User: The target is a PRD domain-containing protein from Paenibacillus: MFNLNEVMEEIPQKTEASAEKLEIVQTLLTDLRLMSEDISLSIPHTKAVIIGIHLLAFLRRVDLDEYLPEIEPEMFEELSTESIELSKRLFSSYQFPPTRKLDDAEVFFLAVHFEAAKSN

The starting nanobody, numbered sequentially along its chain, is: DVQLVESGGGSVQAGGSLRLSCAASGKTSGIKMMGWFRQAPGKEREGVAAGRVIDGKTYYADSVKGRFTVSLDNAENTVYLQMNSLKPEDTALYYCAAADFSSSYWFSEEVYDYWGQGTQVTVSS

Co-folded model of the target and the binder:
């Protein structure tokens, strides 16, 4: 399981981010650590940094009202139910602006990282 | 914990060939897919080709089908890109990428975990 302080030190070395967005990512990664323990998923340091950077990109998309390309619903068949549900659960802990809804592409691409972590 | 090192880039005249190599080191046992991306000046980075580790299945962008061949050497944790019949529009910085999950979205940067620094390919007319 990753160390939150070490992960949060490394993320700004790899990408630019405001202090506000880094606080949001820290909260999301704190929640993720608890949620992944509930399902016995161990997320190593390298994966947690990659997930953190992905979450920063998500936050920038929200700010800019931009979306990832739409995905075909059948693509969820390549992911475990566990990874999909963890992705949905993590996004449910984030307070979206009133004009923004969670879409399938965000659920899918975050879940890919959880699926990759299972091969740890 | 995975490092990717590209080699084989250079300059060639149109119609020529180049072979790119990318060696993976570190915790490589988890890698399920390796691939190639490229970025031409002023353009977004795009997927070029990828190979799936478990069965060797390969994927290609339409713009390179029939000219480029990706292959994997699982024993050496190395991916190759054989580039034949090169055109000036193939000029780009070519990146190696690797993923711990083999997604059908092989062309999407979002599914890759590890990236190389890139090797320049220049094709003159």

Advisor: All structures and binding effects here are computed predictions, not laboratory measurements.

User: The first trial swaps the binder's glutamate 110 to glutamine, in CDR3. What happens?

Advisor: It is predicted to bind better and becomes the running best. Glu110 hydrogen-bonded to the target's His54 and, through its backbone, His113, and lay against Phe109. Gln110 gives up those bonds and rests on Leu68 and Phe109. Elsewhere, the binder loses some contact with the target's Lys47 and Ala116. A neutral amide may suit these hydrophobic neighbours better than a charge.

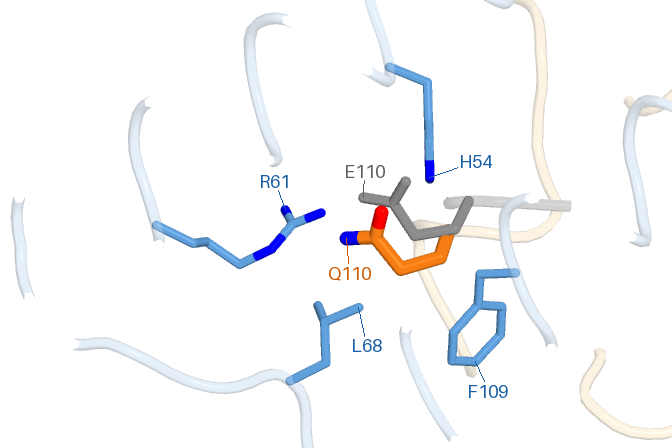
Glutamate 110 to glutamine, with the old side chain gray, the new one orange, and the target's His54, Arg61, Leu68 and Phe109 blue. Only one of the repeated predictions is pictured each time, with dashes for its possible hydrogen bonds; the text goes by what most predictions agree on, which may be fewer bonds.

User: What about glycine 30 to serine, in CDR1, with tyrosine 105 to leucine, in CDR3?

Advisor: The pair comes out ahead in the prediction, and both swaps are kept. Position 30 has no lasting target contact either way. Tyr105 lay against the target's Ile71, Met75 and Phe109, while Leu105 sits on Met75, Phe108 and Phe109. The binder's Phe101 also regains the target's Ala116. Leucine plausibly fits this greasy patch well, though neither swap can be credited alone.

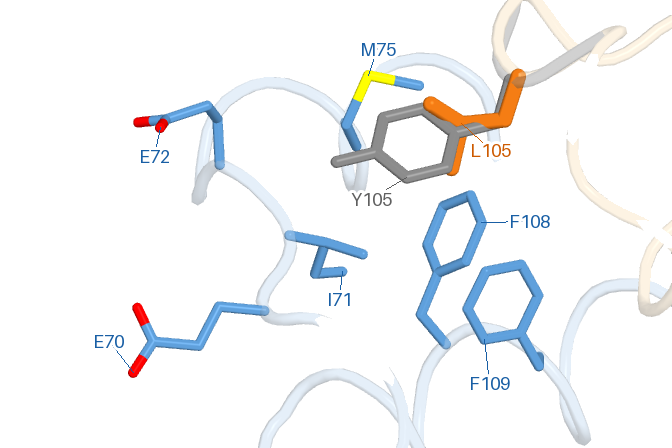
Tyrosine 105 to leucine, near the target's Ile71, Met75, Phe108 and Phe109.

User: And serine 108 to leucine with tyrosine 114 to leucine, both in CDR3?

Advisor: That ranks far worse, and the model cannot place the binder reliably. In the running best, Ser108 touches the target's Phe109 and Tyr114 covers its Ile50. Leucine looks compatible with both hydrophobic partners, so the contacts leave the drop unexplained.

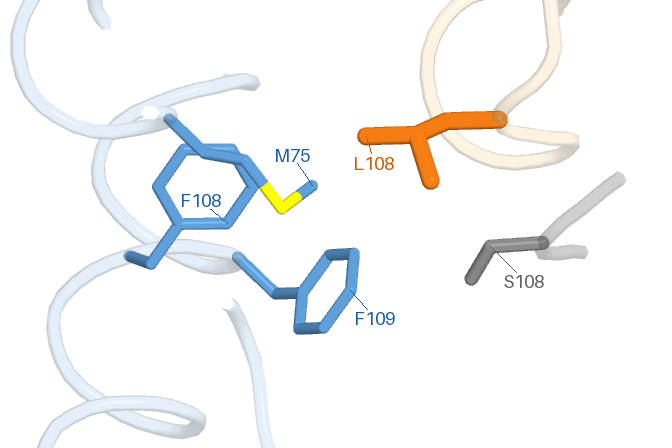
Serine 108 to leucine, beside the target's Met75, Phe108 and Phe109.

User: How does valine 111 to isoleucine, also in CDR3, fare?

Advisor: It ranks about level, so valine stays. Both side chains nestle against the target's Phe109 and Val112, although the binder's Phe101 loses Ala116. Isoleucine keeps the branched, hydrophobic character, and its extra carbon apparently adds little.

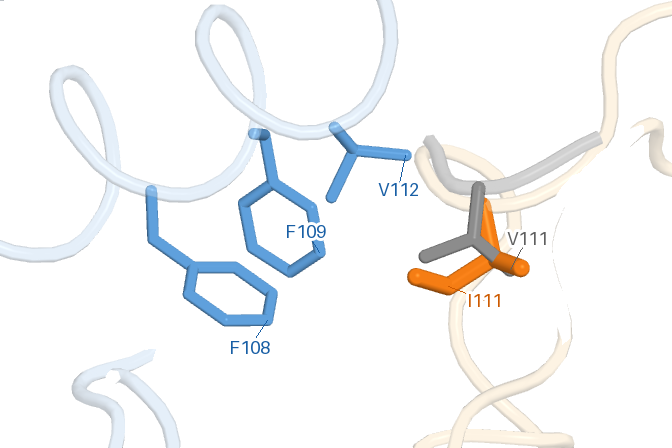
Valine 111 to isoleucine, with the target's Phe108, Phe109 and Val112.

User: What of phenylalanine 101 to leucine with serine 108 to threonine?

Advisor: This is a much poorer predicted binder, with no dependable binding arrangement. Phe101, in CDR3, had spread across the target's Glu78, Leu79, Val112, Glu115 and Ala116. Leucine may be too small to replace that ring, but threonine's added branch beside the target's Phe109 could also be responsible.

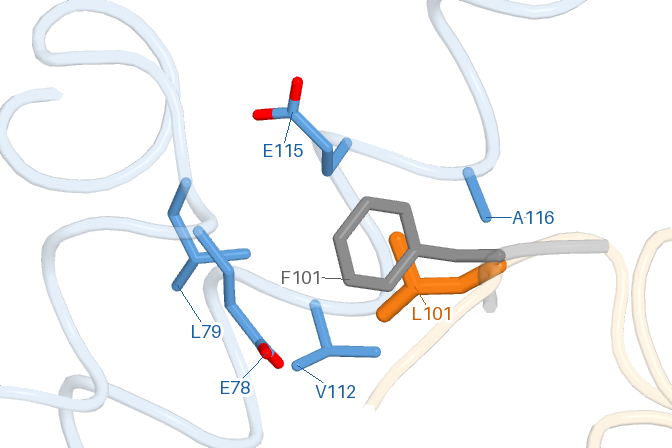
Phenylalanine 101 to leucine, laid onto the earlier design's pose by the target's Glu78, Leu79, Val112, Glu115 and Ala116.

User: Suppose the swaps are phenylalanine 101 to serine and serine 103 to threonine.

Advisor: They are predicted to weaken binding greatly, and the binder's placement is uncertain. Serine offers little of the surface that Phe101 buried, which is a likely cause. However, Ser103 in the same loop hydrogen-bonded to the target's Glu78, and threonine might disturb that despite keeping a hydroxyl.

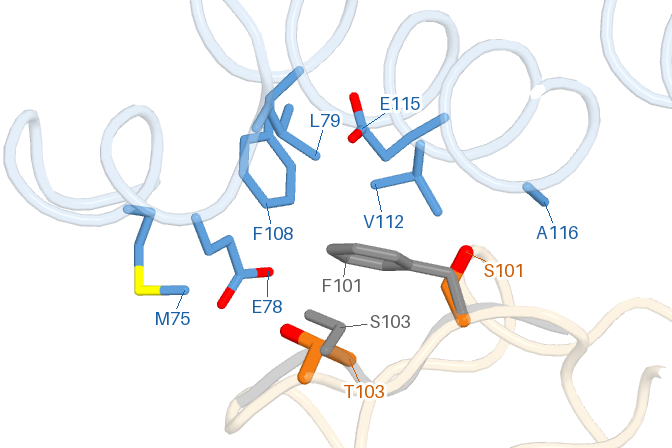
Phenylalanine 101 to serine and serine 103 to threonine, laid onto the earlier design's pose near the target's Glu78, Leu79 and Val112.

User: What does valine 111 to histidine do?

Advisor: It falls far behind in the prediction. Valine sat against the target's Phe109 and Val112, whereas histidine only grazes Phe109, and the binder's Phe101 loses Ala116. Since isoleucine is tolerated, this spot seems to prefer an aliphatic side chain to a polar ring.

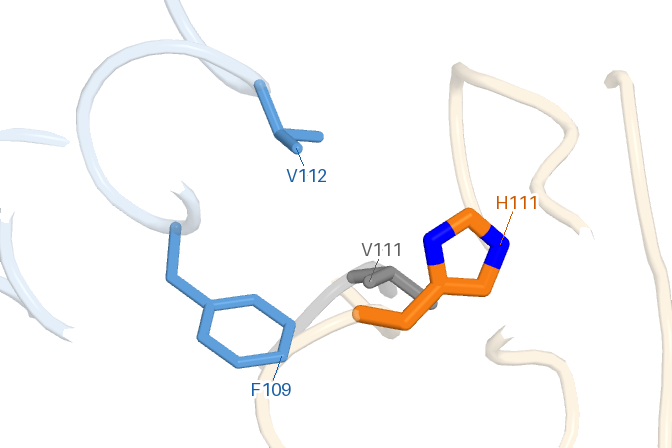
Valine 111 to histidine, next to the target's Phe109 and Val112.

User: And serine 108 to valine on its own?

Advisor: It ranks far worse, without a trustworthy docked structure. Serine's contact with the target's Phe109 does not reveal why. Valine removes the hydroxyl and branches close to the backbone, which might unsettle the loop. This single swap suggests that position 108 could also have contributed when it was leucine or threonine.

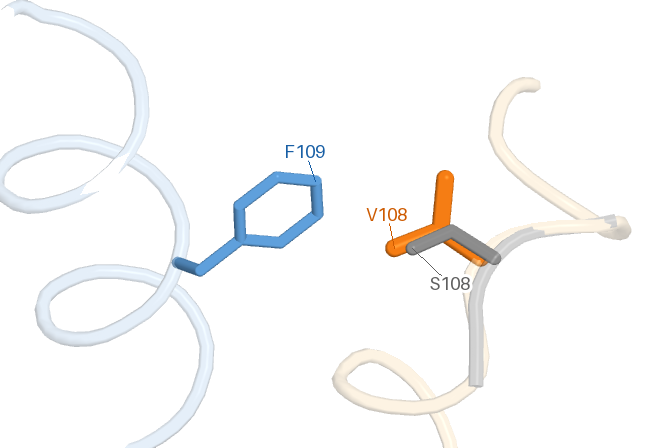
Serine 108 to valine, laid onto the earlier design's pose beside the target's Phe109.

User: How about leucine 105 to phenylalanine with valine 111 to threonine?

Advisor: The variant is predicted to bind much worse. Phe105 keeps the target's Met75 and Phe109 but trades Phe108 for Ile71. Thr111 loses the target's Val112 and scarcely reaches Phe109, and the binder's Phe101 loses Ala116. Threonine puts a hydroxyl where valine had a methyl, so polarity at 111 is a suspect, though the ring at 105 may share the blame.

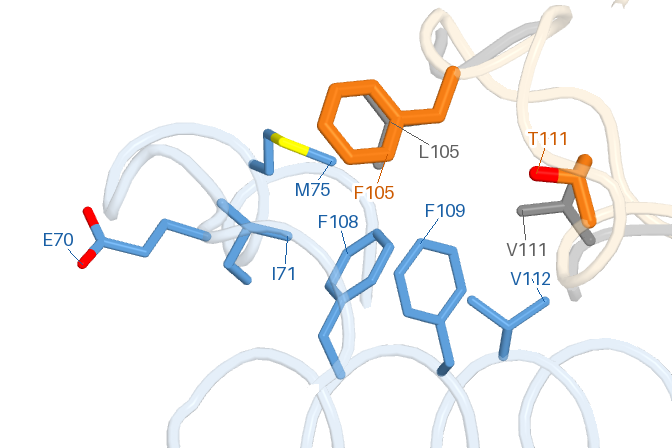
Leucine 105 to phenylalanine and valine 111 to threonine, among the target's Ile71, Met75, Phe108, Phe109 and Val112.

User: What comes of serine 104 to arginine with aspartate 113 to arginine, both in CDR3?

Advisor: The design ranks far worse, and its position on the target is unresolved. Ser104 had hydrogen-bonded to the target's Glu78 through side chain and backbone. Asp113 formed a salt bridge with the target's Lys47 and touched Ile50. Arginine at 113 would bring like charges together, a plausible cost, but the two swaps are not separated here.

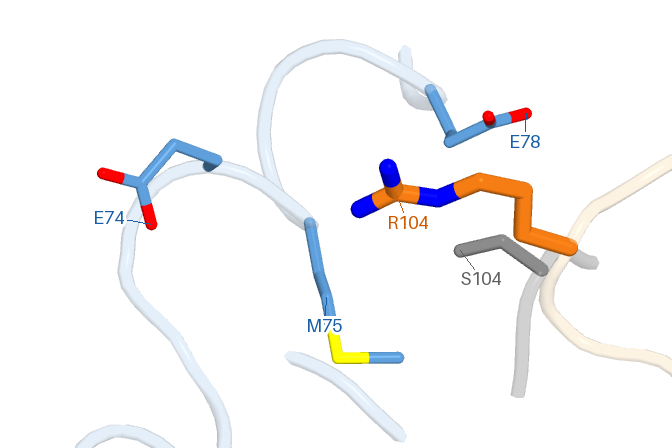
Serine 104 to arginine, with the target's Glu74, Met75 and Glu78.

User: And aspartate 100 to glutamate, in CDR3, with serine 104 to arginine?

Advisor: This pair is predicted to strengthen binding, and both swaps join the running best. Glu100 preserves the salt bridge to the target's Lys47. Arg104 keeps the backbone bond to the target's Glu78, forms a salt bridge with it, lies along Met75 and hydrogen-bonds to the backbone of Glu74. The binder's Phe101 loses Ala116. A long, positive side chain seems suited to this acidic helix, although Glu100 may contribute too. That points to Arg113 as the likelier problem in the previous trial.

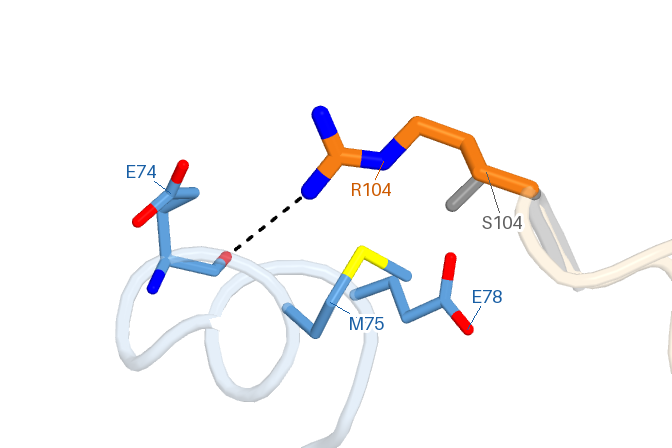
Serine 104 to arginine, alongside the target's Glu74, Met75 and Glu78.

User: What about leucine 105 to tyrosine with tyrosine 114 to phenylalanine?

Advisor: The prediction is essentially unchanged, and neither swap is kept. Tyr105 retains leucine's partners and adds the target's Ile71 and a hydrogen bond to the Glu72 backbone. Phe114 stays on the target's Ile50 and reaches Thr46. The binder's Phe101 and Val111 also pick up Ala116 and Val112, respectively. Extra contacts need not improve the ranking, and the two swaps could be offsetting each other.

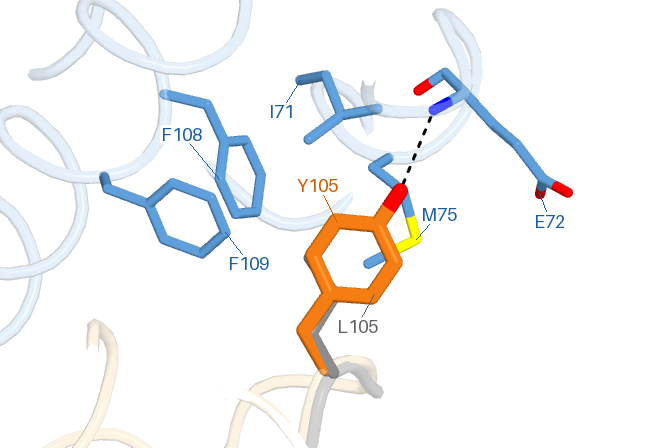
Leucine 105 to tyrosine, with the target's Ile71, Glu72, Met75, Phe108 and Phe109.

User: How do arginine 104 to threonine and leucine 105 to tryptophan compare?

Advisor: They come out far behind in the prediction. Thr104 still hydrogen-bonds to the target's Glu78 but loses the salt bridge and the contacts with Glu74 and Met75. Trp105 touches the target's Ile71 and Met75, leaving Phe108 and Phe109. Tryptophan may be too bulky for leucine's seat, and either loss could matter.

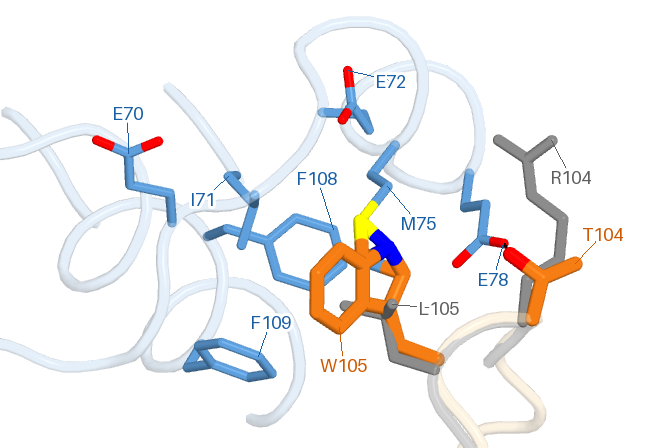
Arginine 104 to threonine and leucine 105 to tryptophan, near the target's Ile71, Met75, Glu78, Phe108 and Phe109.

User: What happens with aspartate 113 to leucine alone?

Advisor: It is a far poorer predicted binder. Asp113 paired with the target's Lys47, touched Ile50 and hydrogen-bonded to His113, while leucine merely rests against that histidine. The binder's Val111 also loses the target's Phe109, and a new hydrogen bond from the binder's Asp1 to Thr46 does not compensate. Together with the arginine variant, this suggests that the carboxylate matters.

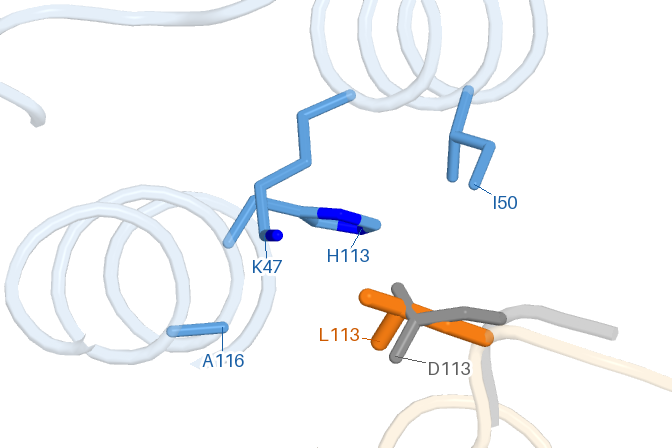
Aspartate 113 to leucine, with the target's Lys47, Ile50, His113 and Ala116.

User: And serine 30 to glycine with serine 103 to glycine?

Advisor: That ranks worse. Position 30 only brushes the target's Asn120 either way. Gly103 has no hydroxyl and loses the hydrogen bond to the target's Glu78, against which the binder's Arg104 now packs in place of Phe101. The missing bond is the more visible explanation, though either glycine could loosen its loop.

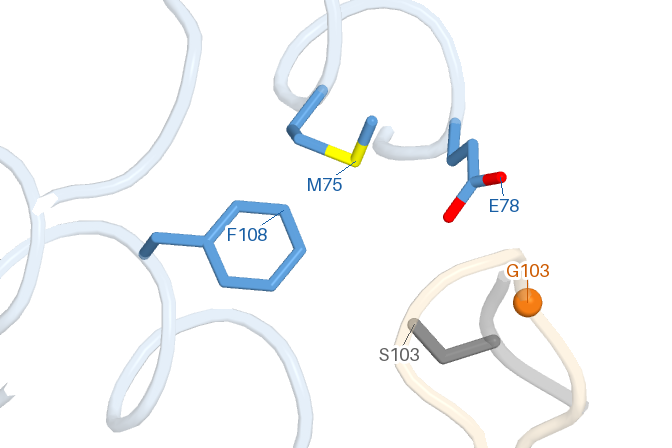
Serine 103 to glycine, near the target's Met75, Glu78 and Phe108.

User: What about serine 108 to tyrosine with glutamine 110 to asparagine?

Advisor: The pair is predicted to bind worse. Tyr108 keeps the target's Phe109 and adds Pro69, while the shorter Asn110 keeps Phe109 but no longer reaches Leu68, which may account for some of the decline. A large ring can evidently be modelled at 108, so size alone does not explain the earlier results there.

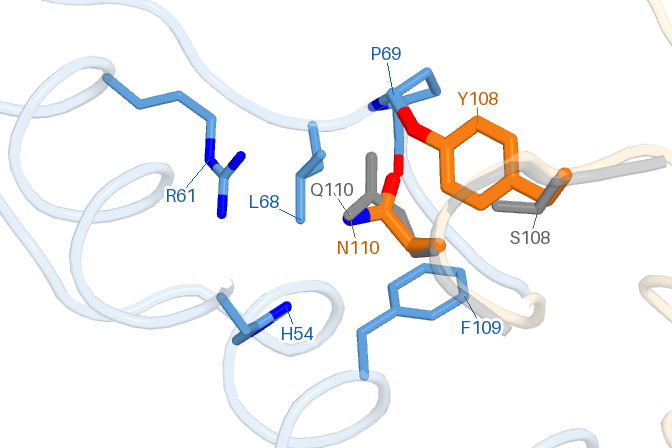
Serine 108 to tyrosine and glutamine 110 to asparagine, with the target's His54, Arg61, Leu68, Pro69 and Phe109.

User: Which design is best overall?

Advisor: It is the one carrying Ser30, Glu100, Arg104, Leu105 and Gln110. It ranks far better than the start, and its interface is predicted with confidence. Its sequence is: DVQLVESGGGSVQAGGSLRLSCAASGKTSSIKMMGWFRQAPGKEREGVAAGRVIDGKTYYADSVKGRFTVSLDNAENTVYLQMNSLKPEDTALYYCAAAEFSSRLWFSEQVYDYWGQGTQVTVSS

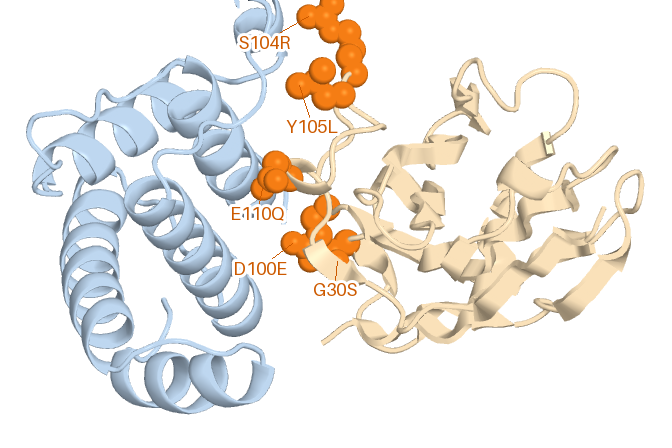
The final complex, with the target pale blue, the binder pale orange and side chains that differ from the start as orange spheres.

User: What does this target want from a binder?

Advisor: The predictions favor a CDR3 that covers the target's hydrophobic helical surface and matches the charges around it. On the binder, that means phenylalanine at 101 against the target's Leu79 and Val112, leucine or perhaps tyrosine at 105 against Met75, Phe108 and Phe109, and valine or isoleucine at 111 against Phe109. Serine at 108 and neutral glutamine at 110 also meet that phenylalanine, and an aromatic ring at 114 covers the target's Ile50.

Around the edges, they favor acidic binder residues at 100 and 113 facing the target's Lys47, with serine at 103 and arginine at 104 facing its Glu78.

The clearest things to avoid, each shown by a single swap, are valine at 108, histidine at 111 and leucine at 113. On the weaker evidence of paired swaps, the predictions also discourage a smaller residue at 101, glycine at 103, tryptophan at 105, threonine at 111 and a positive charge at 113.